# Reshaping a minibinder against FliT

The target is the bacterial flagellar protein FliT, or possibly one domain of it. Its binding site runs along several helices, where nonpolar side chains lie among charged and polar ones.

Target sequence: MGLSSAQVLVESLEKKSRILDEIIKENEAQETLLRQDELDLEALDVSADRMGELAEKLELLDEGFEAVYDRIREELIKNKSVYRGEIRRMQELIAEITEKVVGINAARMRNKLQAEKQFKKSRQRIGKATSKMKASQNYYNNMNRLNFVDPQFYDNKK

The starting binder has 63 residues, with two helices joined by a long loop: MIKFFSDEEFIKKQEYLIENLEKIKKSIESDNIEDLDFISPNFKFSKYIKEFYEEFKEKIRKA

Structure prediction before any mutation:
């Protein structure tokens, strides 16, 4: 029945909005972790796994929504007054979802930039210790020109 | 500035979403159900999130 398929579309969007709320919470948790003086890598790894699980749930919902929509698309277009209630509800839900996605994307950008800053800070601390060890090795070692095959480590500093 | 521009595709998608949001809000305000083009653009978000967090996990492992 075309009406029950339109209700399935609405229900899928309601689930999507709730999953986006979980993603919003996870982005806030990541932001907190990334603002700490020392980066808790285990907590960040757990958070990244959780976010991946939520993204997979969204992907499945979007695939299901698209399949149902493709089947009833022409009927919706041709019979808008029959489906006015569902179309109105989908307008409201997709506006809500789009607003949440805009906010999620902005939070992801901030968290990406902060993570890159924190990863550089961690590398600088490790690089300081490595530089002390390299200084000792370079004293014994003029083989820099004979065996300079470790340039990948230096490229990360650019 | 370099990190800001490295996300140009991301920013462009953000602008597209904002434009679509404004169109939907206008349709709601005018009680207009004639344009259904708002429906299909919104299923592509999840792929983008997934790709982003796979990259993030990789950076954590290298740290």
């Amino acid at each position: 029945m075309g009406l029950s398929s339109a209700q399935v579309l609405v229900e899928s969007l309601e689930k999507k909005s709730r999953i986006l709320d979980e993603i919003i919470k996870e982005n806030e948790a990541q932001e907190t972790l990334l603002r700490q003086d020392e980066l808790d890598l285990e907590a960040l790894d757990v958070s990244a796994d959780r976010m991946g699980e939520l993204a997979e749930k969204l992907e499945l919902l979007d695939e299901g929504f698209e399949a149902v929509y493709d089947r009833i698309r022409e009927e919706l277009i041709k019979n808008k007054s029959v489906y006015r209630g569902e179309i109105r509800r989908m307008q409201e839900l997709i506006a809500e979802i789009t607003e949440k996605v805009v906010g999620i994307n902005a939070a992801r950008m901030r968290n990406k930039l902060q993570a890159e800053k924190q990863f550089k800070k961690s590398r600088q601390r490790i690089g300081k210790a490595t530089s002390k060890m390299k200084a000792s090795q370079n004293y014994y070692n003029n083989m820099n020109r004979l065996n300079f095959v470790d340039p990948q480590f230096y490229d990360n500093k650019k | 500035m370099i990190k800001f521009f490295s996300d140009e595709e991301f920013i462009k998608k953000q602008e597209y979403l904002i434009e679509n949001l404004e169109k939907i809000k206008k349709s709601i305000e005018s009680d207009n159900i004639e344009d259904l083009d708002f429906i299909s653009p919104n299923f592509k978000f999840s792929k983008y999130i997934k790709e982003f967090y796979e990259e993030f996990k990789e950076k954590i492992r290298k740290a």

Every structure and binding outcome here is computed, and none comes from an experiment. Each mutant is compared with the parent, the best design up to that point.

## F52I

Binder Phe52, in the second helix, rests against target Arg108 and Lys112. Could you tell me whether F52I improves affinity?

No, predicted affinity is steady. Ile52 keeps Arg108 but loses Lys112, and binder Phe56 leaves target Ala115. The ring seems dispensable, but the parent stays.

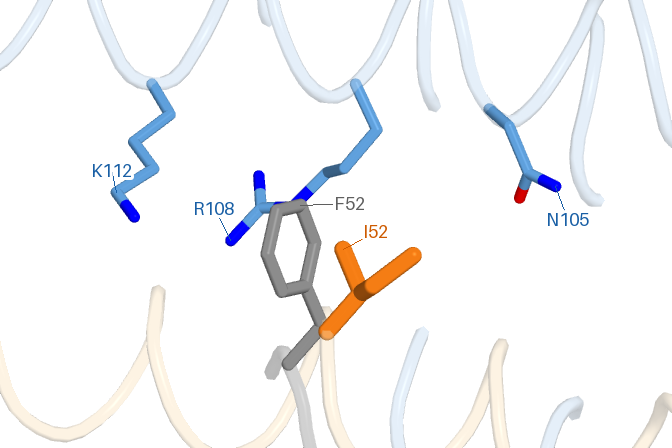
F52I near target Asn105, Arg108 and Lys112, with the old side chain gray, the new one orange and target residues blue. Dashes in these pictures mark polar contacts in a single prediction; the description keeps to bonds found in a majority of the models.

## K13I/L36F/F56E

Binder Lys13 has no steady contact, Leu36 sits among target Leu76, Ile77, Lys80 and Ile87, and Phe56 meets target Gln30 and Ala115. What is the net effect of K13I/L36F/F56E?

A net loss in predicted binding. Ile13 grazes target Asn105, Phe36 trades Ile77 and Lys80 for Tyr69 and Met90, and Glu56 only brushes Arg108. Binder Ile39 also loses target Phe65 and Tyr69. Crowding in the loop or lost nonpolar packing at position 56 could be responsible.

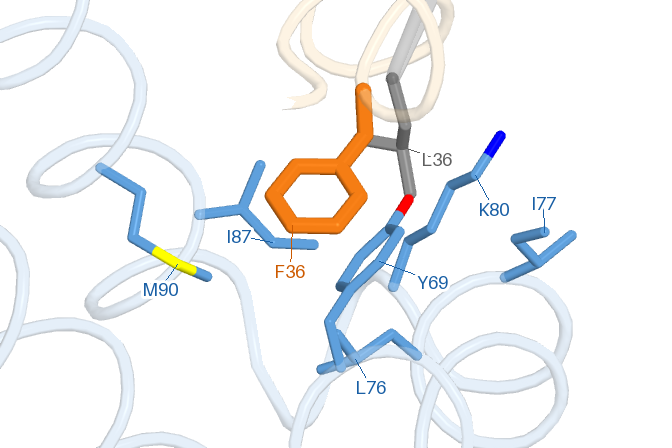
L36F among target Tyr69, Leu76, Ile77, Lys80, Ile87 and Met90.

## K13I

Binder Lys13, in the first helix, has no lasting partner on the target. If only improvements are worth keeping, does K13I alone qualify?

It qualifies: predicted binding goes up, and this mutant becomes the parent. Ile13 has no steady contact either, so the effect is probably indirect. Binder Lys25 gains a salt bridge to target Glu99 and binder Tyr53 a hydrogen bond to target Gln30, while some loop contacts fade. The previous loss now points toward L36F or F56E.

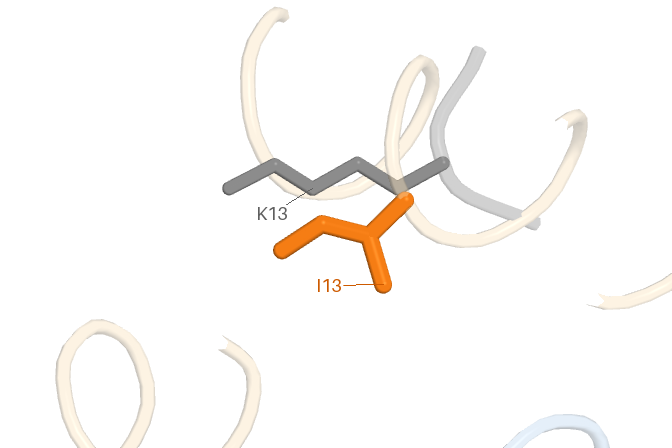
K13I, with no target residue close enough to be drawn.

## E34D/L36F/F56E

Binder Glu34 holds target Lys80 by a salt bridge and a backbone hydrogen bond, with Leu36 packed nearby. Phe56 now lies against target Leu44, Ala115 and Phe119. Is E34D/L36F/F56E harmful or helpful?

Harmful, the prediction says, and the pose shifts. Asp34 keeps the salt bridge but loses the hydrogen bond, and Phe36 adds target Tyr69. Glu56 leaves its nonpolar partners to pair with target Arg108. That charge pair may be poor compensation for a packed ring, though no change is isolated.

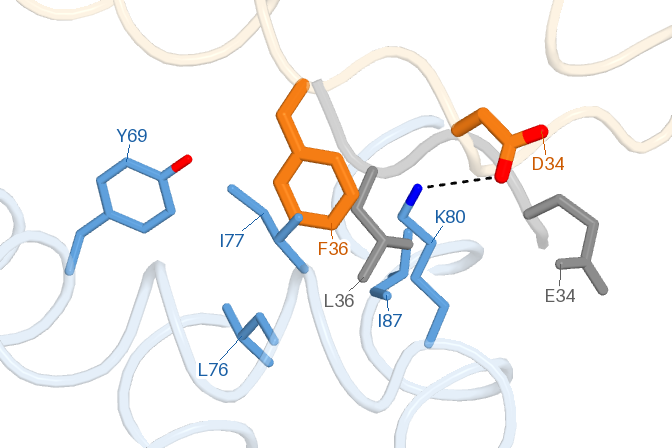
L36F and E34D beside target Tyr69, Leu76, Ile77, Lys80 and Ile87.

## I24V/N32T/P41I

Binder Ile24 touches target Gln91, Ile94 and Ala95, the backbone of Asn32 bonds to Gln91, and Pro41 has no steady partner. Does I24V/N32T/P41I improve affinity?

No, predicted affinity drops sharply. The shorter Val24 loses Ile94, Thr32 keeps the backbone bond, and Ile41 finds no partner. Binder Leu17 and Ile33 also lose target Thr98 and Arg84, respectively. Thinner helix packing or altered loop geometry might explain the drop.

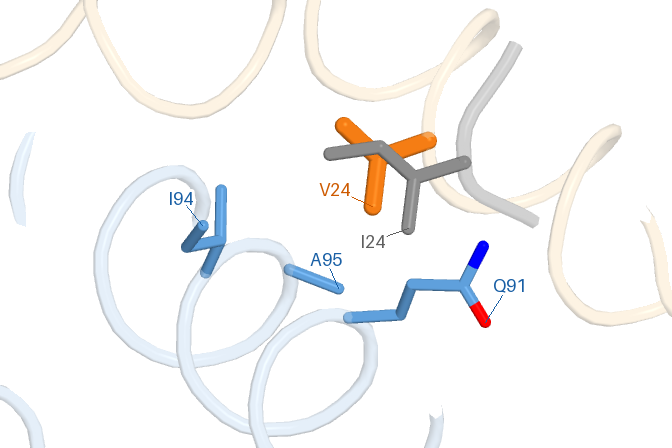
I24V facing target Gln91, Ile94 and Ala95.

## F43P

In this parent, binder Phe43 only skims target Lys16, Asp62 and Ile97. What is the net effect of F43P on binding?

No net effect is predicted. Pro43 grazes Asp62 and the pose shifts, bringing the binder's N-terminus onto target Glu116 while other contacts lapse. The loosely engaged ring probably contributes little.

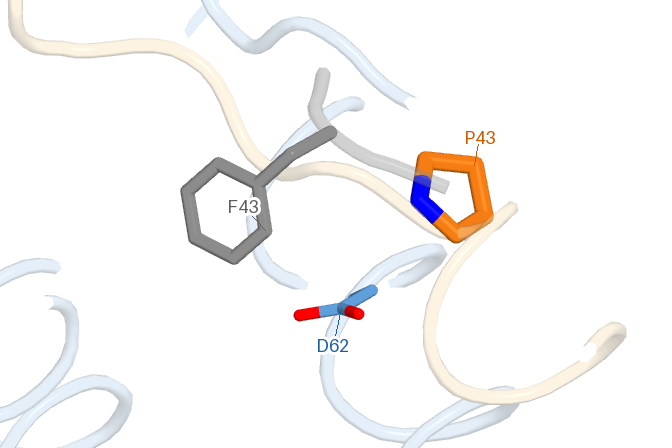
F43P near target Asp62, with the old binder laid onto the new pose.

## K3R/N20K/Y48Q

Binder Lys3, Asn20 and Tyr48 all lack steady target contacts. Does K3R/N20K/Y48Q make the cut as an improvement?

It does: predicted binding rises, and this mutant is the new parent. Arg3 remains unengaged, Lys20 brushes target Ile94 and Thr98, and Gln48 brushes target Arg108. The Lys25 salt bridge to target Glu99 disappears. These contacts do not explain the gain, and no single change can take credit.

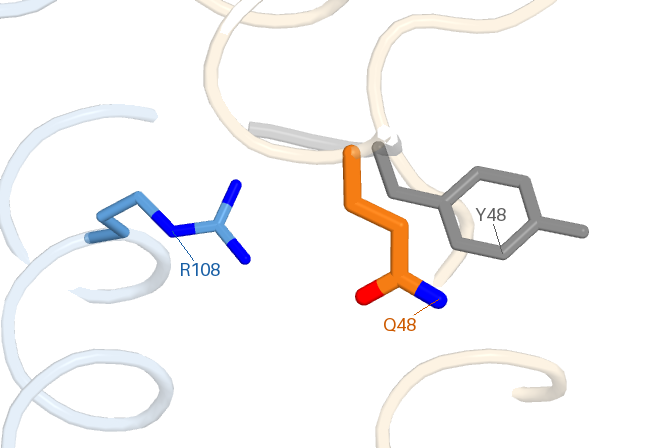
Y48Q beside target Arg108.

## S6D

Binder Ser6, just before the first helix, lightly touches target Met109. Does S6D help or harm the complex?

Neither, as the modelled effect is roughly neutral. Asp6 has no steady contact, so its charge probably stays in solvent.

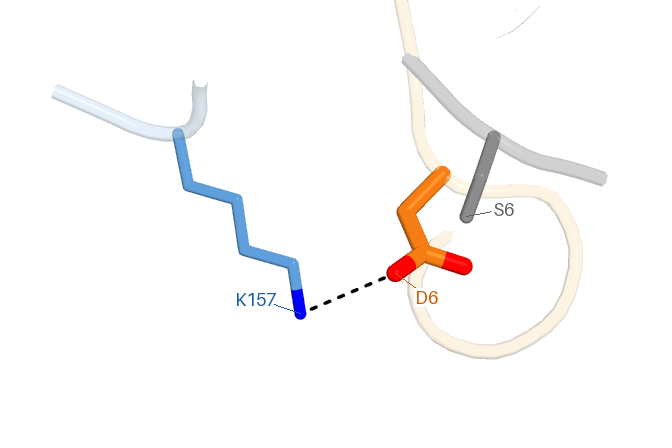
S6D with target Lys157.

## F10Y/L36F/Q48Y

Binder Phe10 covers target Asn105, Ala106 and Met109, Leu36 sits among target Leu76, Ile77, Lys80 and Ile87, and Gln48 grazes target Arg108. Would F10Y/L36F/Q48Y raise affinity?

No, affinity is expected to fall. Tyr10 and Tyr48 keep the same partners, but Phe36 loses Leu76 and Ile77, and binder Ile39 loses target Phe65. L36F recurs in losing mutants, suggesting that a rigid ring fits poorly here. It never appears alone, however, and Q48Y also reverses part of the last gain.

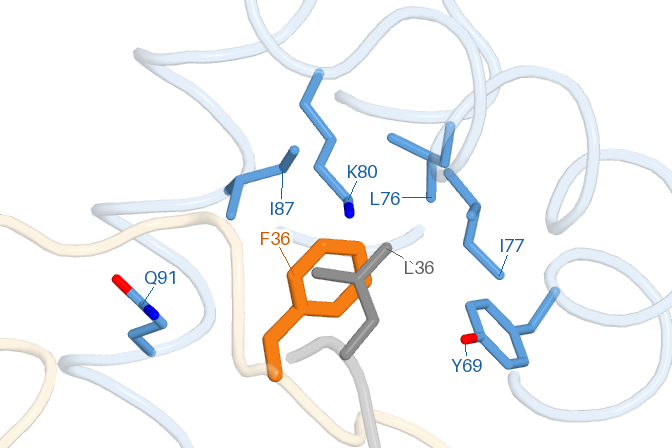
L36F with target Tyr69, Leu76, Ile77, Lys80, Ile87 and Gln91.

## Q14M/D31Q/S46L

Binder Gln14 hydrogen-bonds to target Asn105 and the backbone of Val102. Asp31 forms salt bridges with target Arg84 and Arg88, and Ser46 nestles against target Leu58 and Glu59. What does Q14M/D31Q/S46L do to binding overall?

A large net loss is predicted, and the mutant cannot be placed on the target reliably. Methionine lacks glutamine's hydrogen-bonding amide, glutamine lacks aspartate's charge, and leucine needs more room than serine. Any of these could matter.

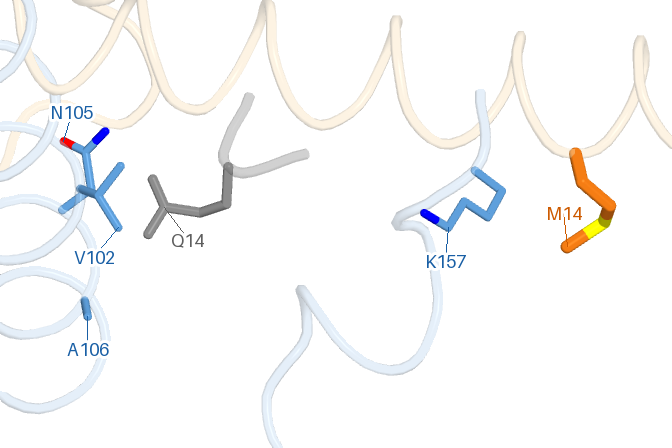
Q14M near target Val102, Asn105, Ala106 and Lys157, with the mutant laid onto the earlier design's pose.

## F52L

Binder Phe52 still lies against target Arg108 and Lys112. With a budget only for better binders, does F52L qualify?

It doesn't: predicted binding falls steeply. Leu52 keeps only Arg108, the pose shifts, and binder Ile49 and Lys50 lose target Arg108 and Glu56, respectively. Isoleucine also lost Lys112, without penalty, so that contact cannot be the whole explanation. Side-chain shape may matter, or the different parent may.

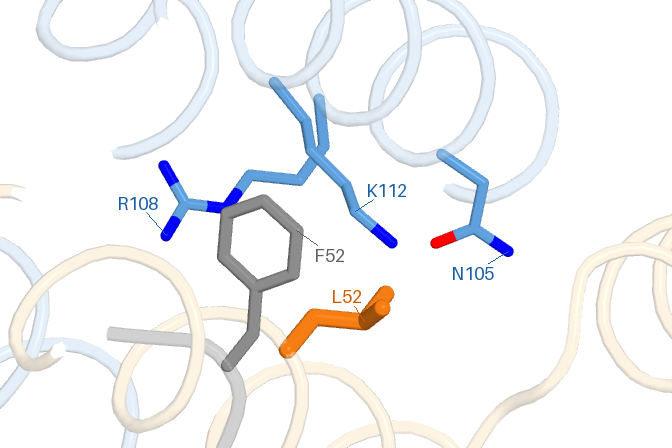
F52L near target Asn105, Arg108 and Lys112.

## D7N

Binder Asp7, at the start of the first helix, just reaches target Met109. Is D7N harmful or helpful?

Neither, according to the prediction. Asn7 makes the same light contact, suggesting that the charge matters little here.

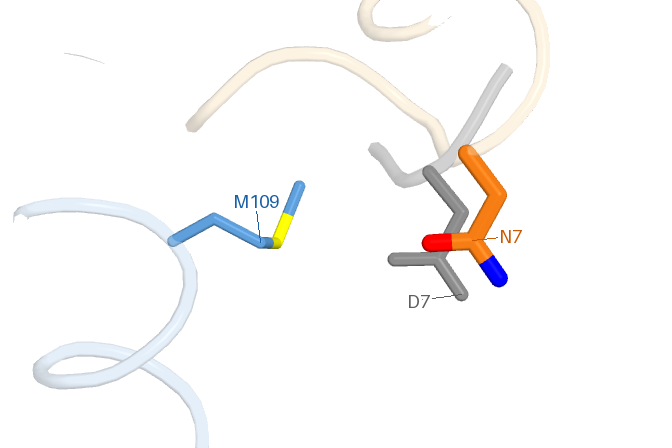
D7N beside target Met109.

## P41D

Binder Pro41 sits in the long loop without a steady partner. Can P41D improve affinity?

No, computed affinity holds level. Asp41 is also unengaged, though binder Phe38 loses target Ile87. Proline seems unnecessary, which weakens the idea that its removal caused the large drop with I24V/N32T/P41I.

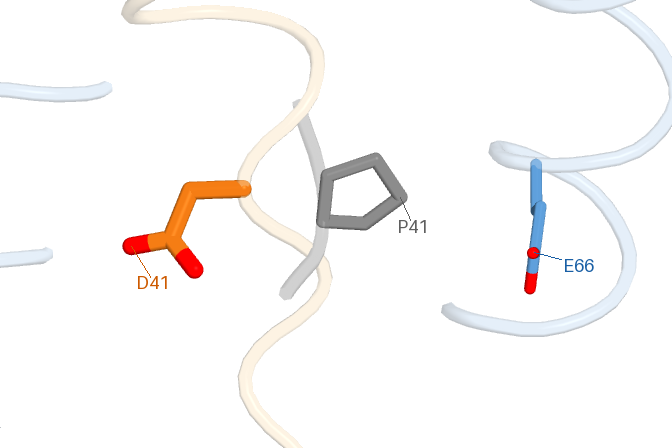
P41D near target Glu66.

## I13L/F38M/K50N

Binder Ile13 now grazes target Asn105, and Phe38 packs against target Ile87, Met90, Gln91 and Ile94. Lys50 touches target Ala55 and forms salt bridges with Glu56 and Glu59. What is the net result of I13L/F38M/K50N?

A net loss in modelled binding. Leu13 settles onto Asn105, but Met38 barely reaches Ile94 and Asn50 forms neither salt bridge. Losing the broad ring, the charge or both plausibly outweighs a new salt bridge between binder Asp7 and target Lys112.

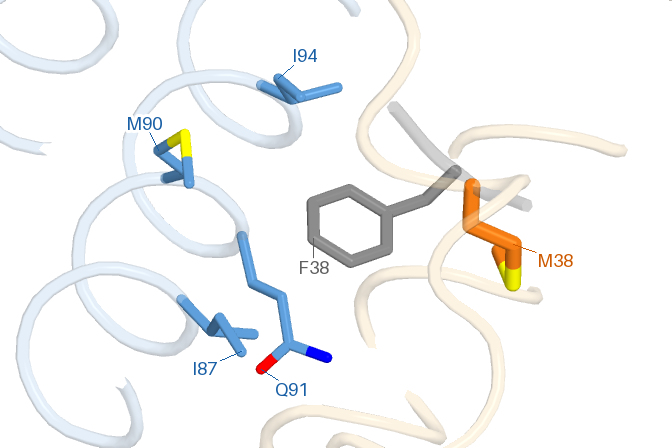
F38M facing target Ile87, Met90, Gln91 and Ile94.

## E22D

Binder Glu22, in the first helix, makes no lasting target contact. Does E22D count as an improvement?

It doesn't, since predicted binding is flat. Asp22 keeps the charge and likewise has no steady partner. Binder Phe38 again loses target Ile87 at no apparent cost.

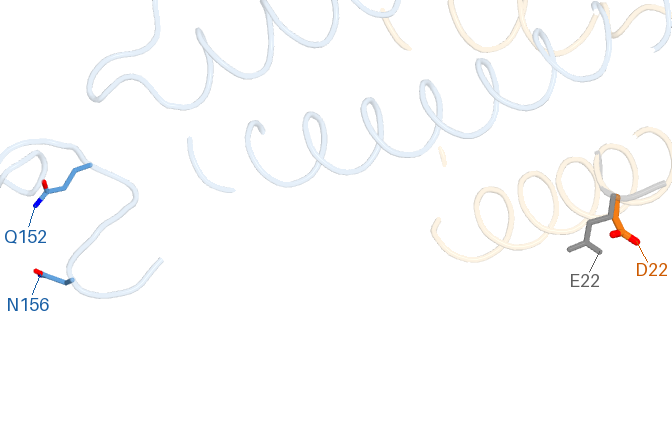
E22D with target Gln152 and Asn156.

## I33P

Binder Ile33, early in the long loop, packs against target Lys80, Arg84 and Ile87. Is I33P helpful or harmful to the complex?

It is predicted to be harmful. Pro33 loses Arg84 and the pose shifts. Binder Glu34 loses its backbone bond to Lys80, and Leu36 leaves target Leu76 and Ile77. Proline's constrained backbone probably pulls these neighbors out of place.

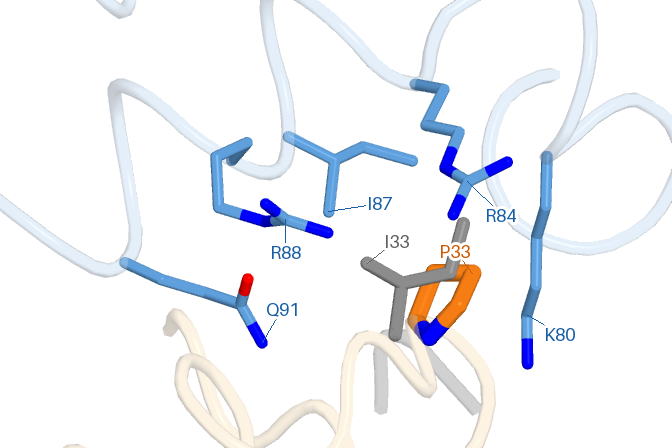
I33P among target Lys80, Arg84, Ile87, Arg88 and Gln91.

## What FliT wants from a binder

The best design is K3R/K13I/N20K/Y48Q, which has a confidently modelled interface and is predicted to bind better than the start: MIRFFSDEEFIKIQEYLIEKLEKIKKSIESDNIEDLDFISPNFKFSKQIKEFYEEFKEKIRKA

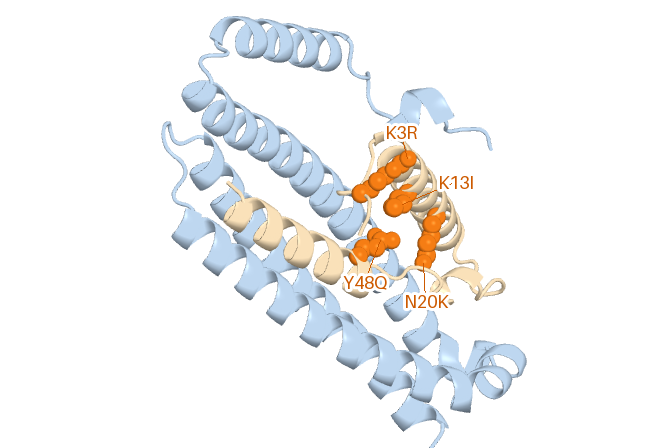
The final complex, with the target pale blue, the binder pale orange and side chains that differ from the start as orange spheres.

The predictions favor preserving the main contacts, since both gains come from positions that had no steady partner. In the first helix, binder Phe10, Leu17, Leu21 and Ile24 supply nonpolar packing along the target stretch from Gln91 to Met109, while Gln14 supplies hydrogen bonds.

In the loop, the models favor isoleucine over proline at 33, and appear to prefer leucine at 36 and an aromatic ring at 38. Acidic side chains at 31 and 34 match target Arg84, Arg88 and Lys80.

In the second helix, the favored design has a small residue at 46, a positive charge at 50 facing target Glu56 and Glu59, and phenylalanine at 52. Binder Tyr53 bonds to target Asn27 and Gln30, and nonpolar Phe56 and Ile60 cover target Leu44.

Binder positions 6, 7, 22, 41 and 43 tolerate the single changes tried. The clearest changes to avoid are I33P and F52L. The predictions also lean against L36F, F56E, trimming Ile24 or Phe38, and removing the polar contacts at 14, 31 and 50, although that evidence comes only from combined changes.